Nanobody substitutions against an Acinetobacter HNH endonuclease

The target is an HNH endonuclease from Acinetobacter, possibly just one domain of the protein.

Target sequence: MSYKLPKPGTHKAQLLVQLLNGNVVRNSKAKNDLDTANPATAMSQLRLDDHWDDLIERKRIPSKSSTGHDVYVKEYYMTAKTIMELKDSDPRIEKYLEHHRKS

The binder is a nanobody of 124 residues, which starts as: QVKLEESGGGLVQAGGSLRLSCAASERISDGYIVAWFRQAPGAEREFVAVIFISDGSTYYADSVKGRFTISRDNAKVTVYLQMNNLKREDTAVYFCAVGSENSPIGASEYYDYWGQGTQVTVSS

Backbone model:
Amino acid sequence: MSYKLPKPGTHKAQLLVQLLNGNVVRNSKAKNDLDTANPATAMSQLRLDDHWDDLIERKRIPSKSSTGHDVYVKEYYMTAKTIMELKDSDPRIEKYLEHHRKS
Amino acid sequence: QVKLEESGGGLVQAGGSLRLSCAASERISDGYIVAWFRQAPGAEREFVAVIFISDGSTYYADSVKGRFTISRDNAKVTVYLQMNNLKREDTAVYFCAVGSENSPIGASEYYDYWGQGTQVTVSS
């Protein structure tokens, strides 16, 4: 499935811009917008509804909850290779990034 | 166990130019990337530019795009950062780092080898 660029100003768009800039997005299993049990989370929507899942790496990092229990923090990122391939193959990517720099 | 040594830093007037070098102790293999990061006093280390060793592809932070150029020599032992039209905001210690092309570009914790850094100071 071909990926879809989310509407500017949405949380999905903010996350995509972070990933395309080479940043690591971190999330916990707690009730955070990014990876809660709620299927409408912005990261889940970006990956599954907008078809970015094959281009986003996921990694679990062991951690502790505020009450001392073992939990995992999820990291999301795009590899350097993926970002460069996207910019080389799709001229909309750089334009999308430029649009978000104005905000 | 690649060792990296930066050089070429110094004091320069705003609008001026500097060229930094990052010398590796041995040829850097294909499948790696070499990046420049910088760290201003009291700030976190930030991404500046990256080059793919395999094909010479490059990527730049927005703050330096159009002013800085990263390149490598044909022996794949030295990476350069040409810095033009320098601004006071460019003042920092500049580090070169080597990591896998399968790592995120801008996350310093994913780079395996680091130089000691070279100071760049831009005066008004």
């Amino acid at each position: 499935m071909s990926y879809k660029l989310p509407k500017p100003g949405t949380h999905k768009a903010q996350l995509l811009v972070q990933l395309l800039n080479g940043n690591v997005v971190r999330n916990s299993k707690a009730k955070n917008d990014l990876d809660t049990a709620n299927p409408a989370t912005a990261m889940s929507q970006l990956r599954l509804d907008d078809h970015w899942d094959d281009l986003i790496e996921r990694k679990r990092i062991p951690s502790k909850s505020s009450t001392g229990h073992d939990v995992y923090v999820k990291e999301y990122y795009m590899t350097a290779k993926t970002i460069m391939e996207l910019k080389d193959s799709d001229p909309r990517i750089e334009k999308y990034l430029e649009h978000h720099r104005k905000s | 166990q690649v060792k990296l040594e930066e050089s070429g830093g110094g004091l320069v007037q705003a609008g001026g130019s500097l060229r930094l070098s990052c010398a590796a102790s041995e040829r850097i293999s294909d499948g790696y990337i070499v990046a420049w990061f910088r760290q201003a006093p009291g700030a976190e280390r930030e991404f500046v530019a990256v080059i793919f060793i395999s094909d010479g592809s490059t990527y730049y932070a927005d703050s330096v795009k159009g002013r800085f150029t990263i390149s490598r020599d044909n022996a794949k032992v030295t990476v350069y950062l040409q810095m033009n039209n320098l601004k006071r905001e460019d003042t920092a210690v500049y580090f070169c780092a080597v990591g896998s092309e399968n790592s995120p570009i801008g996350a310093s914790e994913y780079y395996d080898y680091w130089g000691q850094g070279t100071q760049v100071t831009v005066s008004s």

Numbering runs sequentially along each chain, with no antibody scheme applied. The site on the target includes helical residues (L20, N21, A80, K81, I83, M84, K87, E94, L97), strand residues (K59, E75, Y77) and loop residues (G22, N23, V24, R26, M78, T79, R101).

Every structure and effect described here comes from computation, and none is measured. Each variant adds one substitution to the parent, meaning the best design up to that point, and is compared with it.

1. Is Y110D, in CDR3, predicted to be positive, negative or null for affinity? Strongly negative, most likely. The parent's Y110 rests against target V24 and Y77 and hydrogen-bonds to target E75. With aspartate, the model cannot place the binder reliably. The likely reasons are the loss of the ring and a new negative charge near E75.

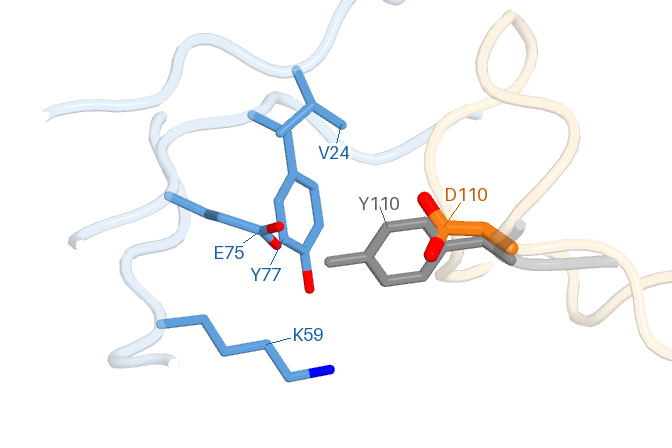
Y110D, laid onto the parent's pose near target V24, K59, E75 and Y77, with the old side chain gray, the new one orange and target residues blue. Here and below, any dashes link polar atoms that lie close in one sampled model; some don't hold up in repeat predictions, and the text doesn't count them.

2. Does N102D, in CDR3, make this a better binder? No, it is predicted to make a much worse one. Asparagine and aspartate both only graze target Y77 and T79, but binder E101 loses its salt bridge to target K81, and binder I105 comes off target I83. A second acid next to E101 may unsettle the loop.

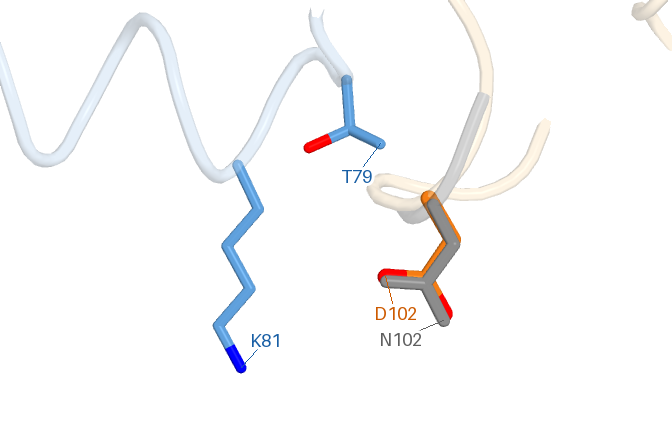
N102D beside target T79 and K81.

3. Is the P104G variant expected to bind less well than the parent? Yes, far weaker binding is predicted. P104, in CDR3, sits against target V24 and Y77, and the glycine variant has no dependable bound structure. Glycine removes both the nonpolar ring and its restraint on the backbone, either of which could matter.

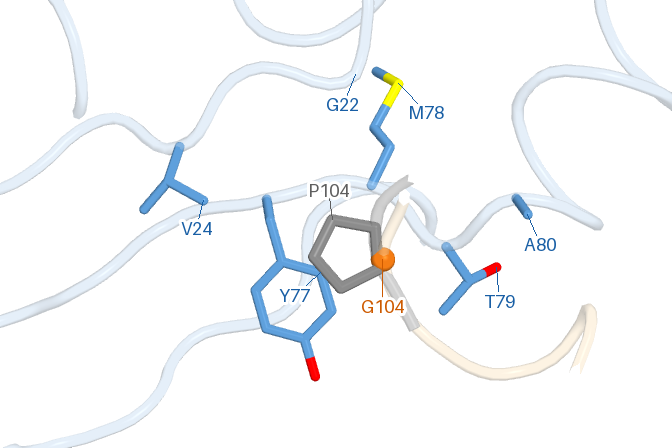
P104G among target G22, V24, Y77 and M78.

4. Would ordering A107Y give a better binder than the parent? No, a much worse one is expected. A107, in CDR3, only brushes target G22 and V24, and with tyrosine the binding arrangement becomes uncertain. A lightly used position need not have spare room, and the ring is probably too large here.

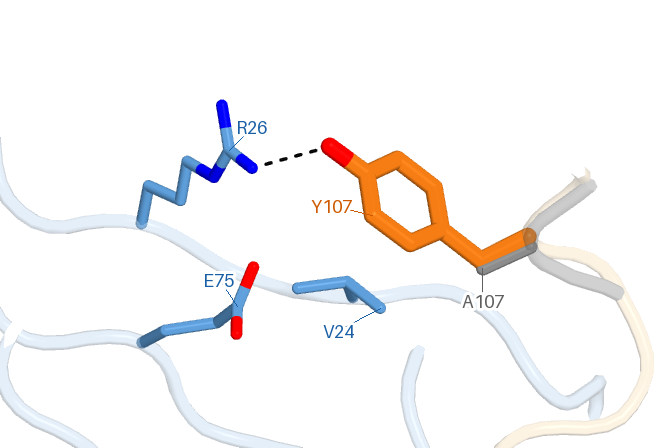
A107Y near target V24, R26 and E75.

5. True or false: the P104Y variant is predicted to bind less tightly than the parent. True, and by a wide computed margin. Tyrosine could in principle offer target V24 and Y77 more surface than proline does, yet no convincing complex emerges. With both a smaller and a larger residue faring badly, proline's particular shape seems to count.

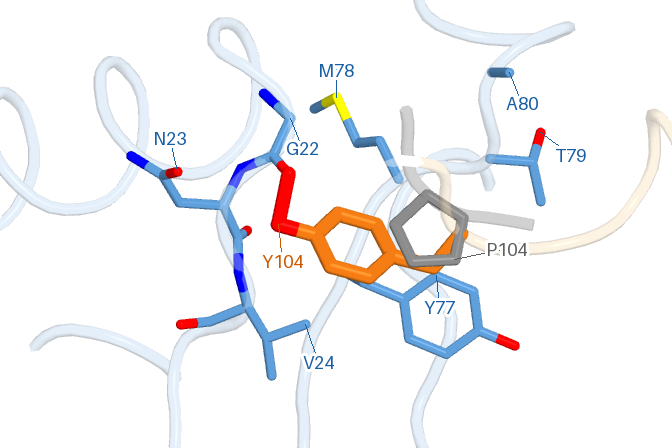
P104Y among target G22, V24, Y77 and T79.

6. If the G106W variant were made, would it lose grip on the target? Yes, its grip is predicted to loosen greatly. G106, in CDR3, makes a backbone hydrogen bond with the backbone of target G22. The tryptophan variant cannot be placed with confidence, plausibly because so close an approach leaves no space for a double ring.

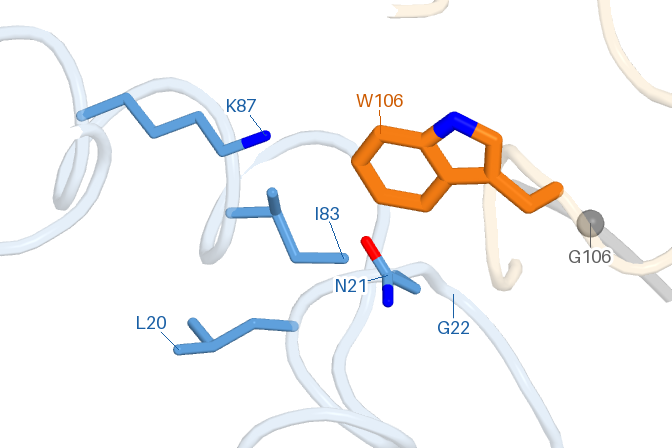
G106W near target L20, N21, G22 and I83.

7. How does F52M, in CDR2, rate for predicted affinity? Positive, most likely, and it becomes the parent. Phenylalanine lies against target A80, K81 and M84, and methionine keeps the latter two. Binder S57 now meets target M84, while binder Y59 leaves M84 and hydrogen-bonds to target N21 and the backbone of target L20. The flexible methionine may let CDR2 settle more comfortably against the helix.

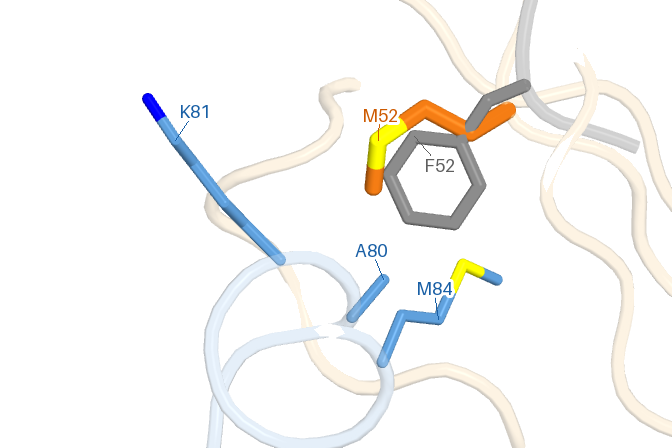
F52M against target A80, K81 and M84.

8. Does P104A improve the binder? No, the prediction is a worse binder. Alanine still touches target Y77 but no longer reaches target V24. Its methyl group appears to replace only part of the proline ring, and it holds the CDR3 backbone less firmly.

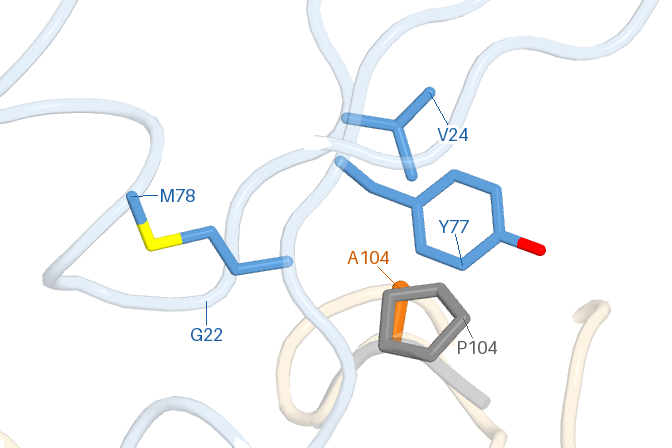
P104A near target G22, V24, Y77 and M78.

9. Is the Y59L variant predicted to bind less well than the parent? No, comparable binding is expected, and the parent stays. In CDR2, tyrosine hydrogen-bonds to target L20 and N21 and lies against N21, I83 and K87, whereas leucine only skims this patch. Binder M52 and K65 gain contact with target A80 and R101 respectively, and binder I105 loses target I83. Either the gains offset the losses, or those hydrogen bonds are worth less than they look.

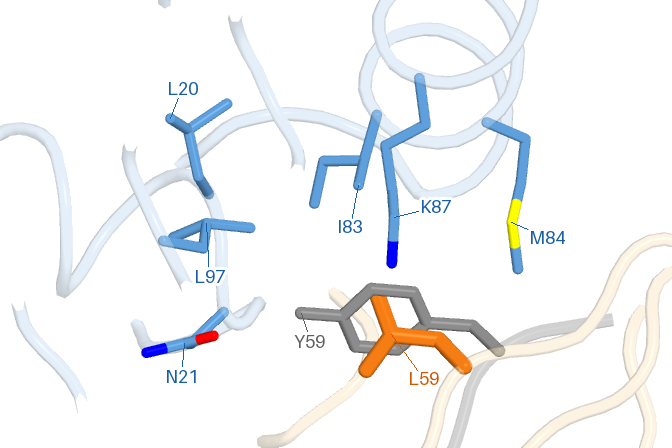
Y59L facing target L20, N21, I83, M84 and K87.

10. Would ordering N102L yield a better binder? No, an equivalent one is predicted, so it is not kept. Leucine, like asparagine, makes only glancing contact with target Y77, T79 and K81. Tolerance of a neutral, nonpolar residue suggests that aspartate's charge, more than the missing amide, was the earlier problem.

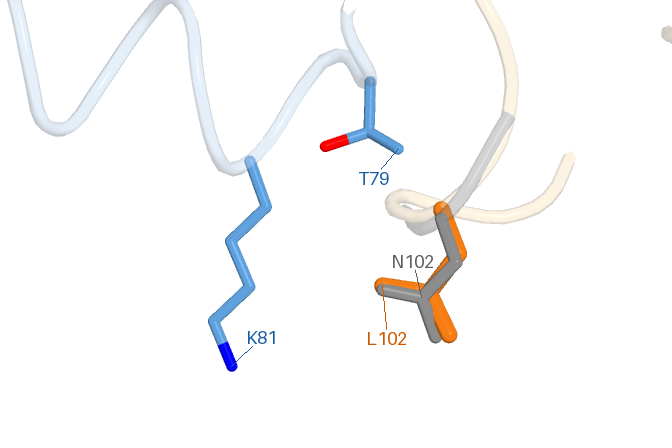
N102L beside target T79 and K81.

11. True or false: the M52I variant is expected to bind less tightly than the parent. True; its computed binding is far weaker. Isoleucine keeps target M84 but trades target K81 for A80. Binder S57 loses target M84, and binder Y59 loses its hydrogen bonds. Since Y59L gives up those bonds at no net cost, a likelier cause is that isoleucine, branched close to the backbone, seats CDR2 poorly.

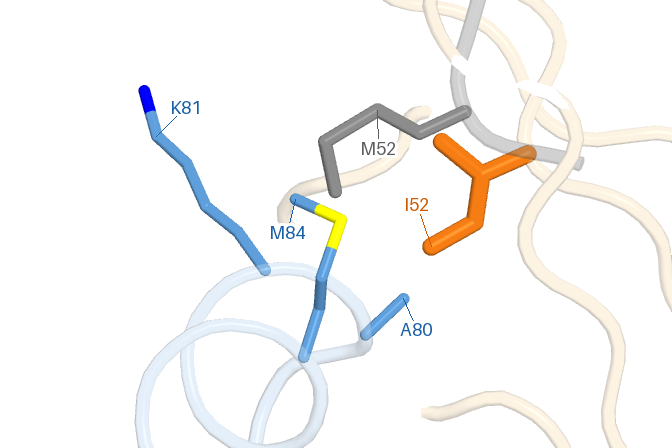
M52I against target A80, K81 and M84.

12. If the E101W variant were made, would its hold on the target slacken? Yes, a looser hold is predicted. At this CDR3 position, tryptophan preserves the backbone hydrogen bonds with target A80 and K81 and still leans on K81. Only the salt bridge to that lysine disappears, which suggests that the negative charge is useful in itself.

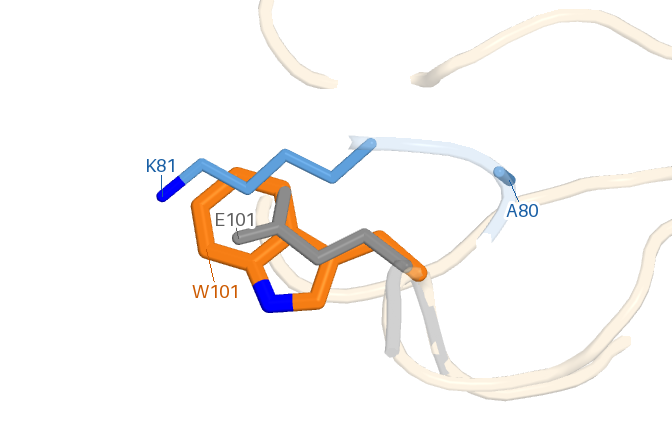
E101W beside target A80 and K81.

13. Is G106A positive, negative or null for predicted affinity? Positive, most likely, and it joins F52M in the parent. Alanine retains the backbone hydrogen bond to target G22 and adds close contact with that residue. Binder I105 also gains a backbone hydrogen bond to G22. A methyl group seems to fill a gap too small for tryptophan, and it may steady the loop as well.

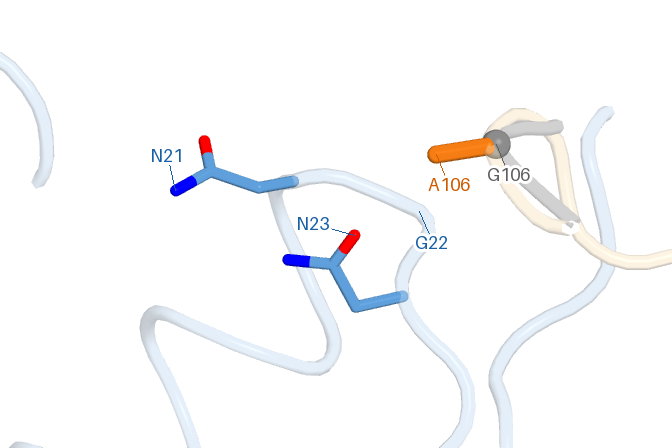
G106A next to target N21, G22 and N23.

14. Does Y110D make a better binder on the current parent? No, it is again predicted to be much worse. This time aspartate forms a salt bridge with target K59, but tyrosine's hydrogen bond to target E75 and its contact with target Y77 are gone. The contacts just gained between binder I105 and A106 and target G22 also vanish. The new charge pair apparently cannot make up for these losses.

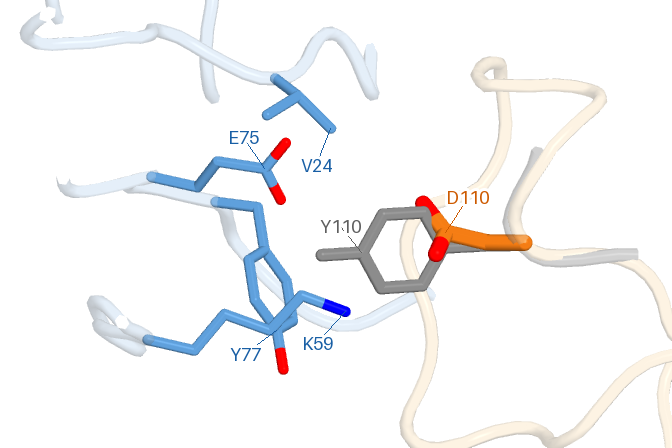
Y110D near target V24, K59, E75 and Y77.

15. Is weaker binding expected from the A107P variant? No, similar binding is predicted, and the parent is retained. Proline presses on target V24, which alanine only brushes, and binder E109 is no longer near the like charge of target E75. However, binder A106 loses its snug fit to target G22, and binder Y110 loses target Y77. The compact ring seems to fit where tyrosine does not, with gains and losses balancing.

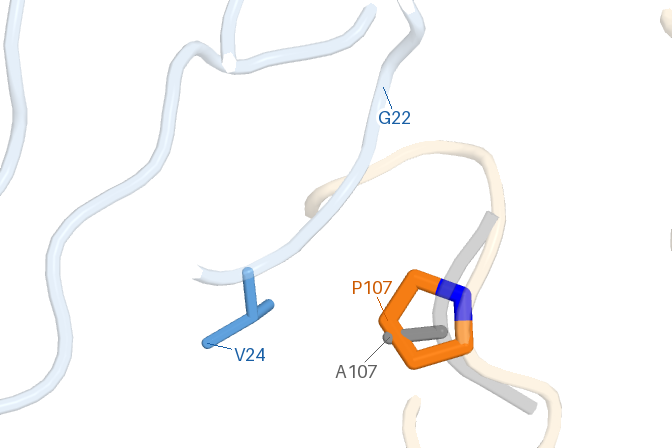
A107P beside target G22 and V24.

16. Would ordering T58E give a better binder? No, the expectation is an equivalent one, so it is left out. Threonine and glutamate at this CDR2 position each make only marginal contact with target M84. The added charge finds no partner, which probably explains the lack of effect.

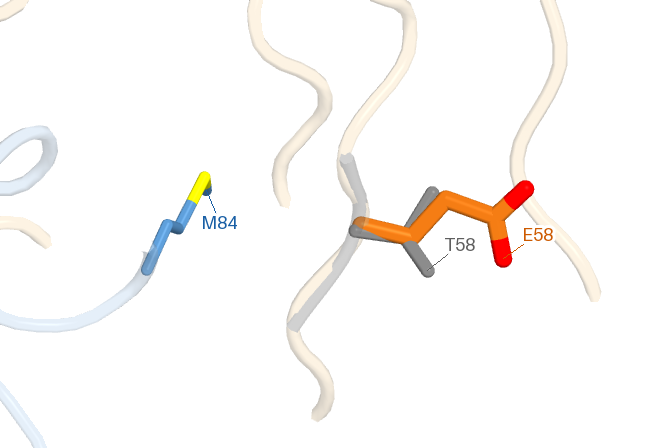
T58E near target M84.

17. True or false: the P104L variant is modelled to bind less tightly than the parent. True; it is predicted to bind far less tightly. Proline's fit against target V24 and Y77 gives way to a complex the model cannot settle on. Nonpolar character alone is evidently not enough, and the position seems to need proline's compact, rigid ring.

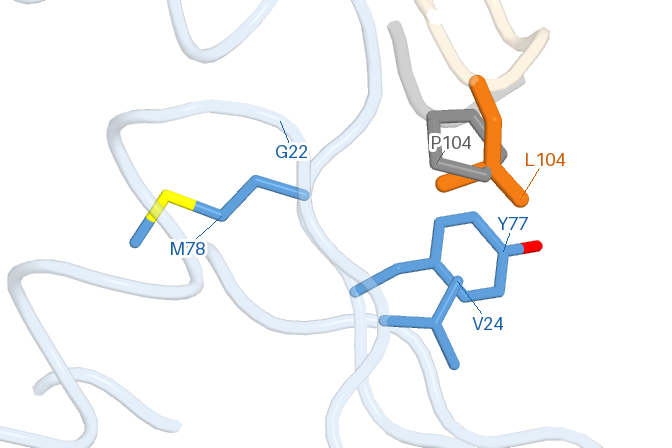
P104L among target G22, V24, Y77 and M78.

18. If the S57R variant were made, would it lose grip on the target? No, its modelled grip stays about the same, and the parent is unchanged. Arginine lies against target M84 just as serine does in CDR2. Target E85 and D88 are in the neighborhood, but no salt bridge forms, so the longer, charged side chain seems to add little.

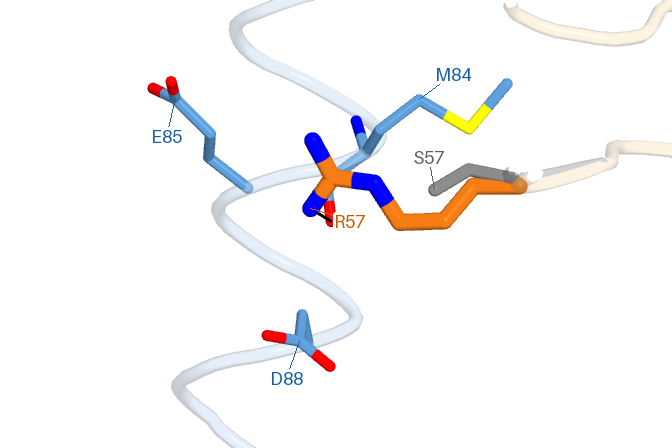
S57R near target M84, E85 and D88.

19. How does I105F, in CDR3, rate for predicted affinity? Positive, most likely, and it is kept. Phenylalanine holds isoleucine's contacts with target A80 and I83 and extends onto target N21 and G22, although this position's backbone hydrogen bond to G22 is lost. Binder Y59 also reaches target L97, and binder K65 is no longer close to the like charge of target K87. The broad ring probably fills the space between these parts of the target more completely.

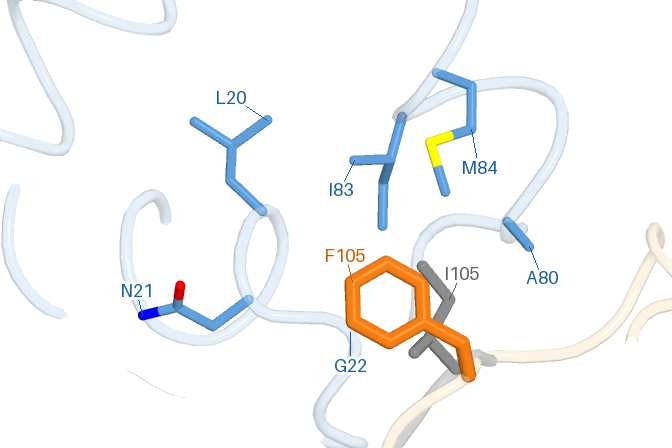
I105F among target N21, G22, A80 and I83.

The best design overall carries F52M, G106A and I105F. It has a confidently modelled interface and is predicted to bind far better than the starting nanobody.

Final sequence: QVKLEESGGGLVQAGGSLRLSCAASERISDGYIVAWFRQAPGAEREFVAVIMISDGSTYYADSVKGRFTISRDNAKVTVYLQMNNLKREDTAVYFCAVGSENSPFAASEYYDYWGQGTQVTVSS

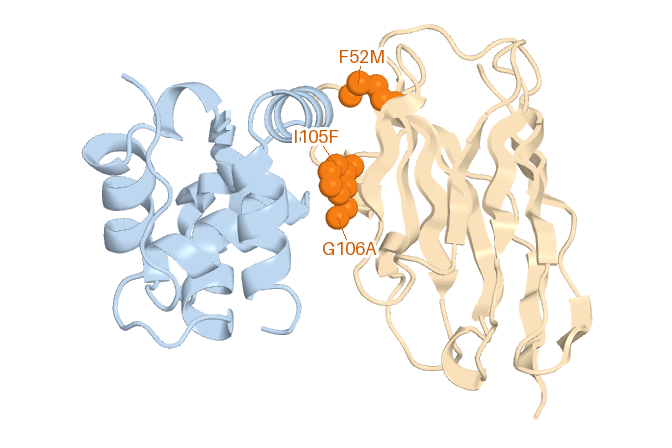
The whole final complex, with the target pale blue, the binder pale orange and the side chains that differ from the start as orange spheres.

For this target, the predictions favor a closely fitted CDR3. They call for proline at binder position 104 against target V24 and Y77, and tyrosine at 110 against the same patch, hydrogen-bonded to target E75. They prefer phenylalanine to isoleucine at 105, spanning target N21, G22, A80 and I83, and alanine at 106 against target G22. An acid at 101 is favored as the partner for target K81, alongside backbone hydrogen bonds to target A80 and K81. In CDR2, flexible methionine at 52 suits target A80, K81 and M84 best of the residues tried.

Binder positions 57, 58 and 59 accept the substitutions tried with no predicted gain, as do 102 with leucine and 107 with proline. The framework contacts of binder D62 with target R101 and binder K65 with target E94 remain untested. The predictions argue against replacing P104, against large aromatic residues at 101, 106 or 107, against aspartate at 102 or 110, and against isoleucine at 52.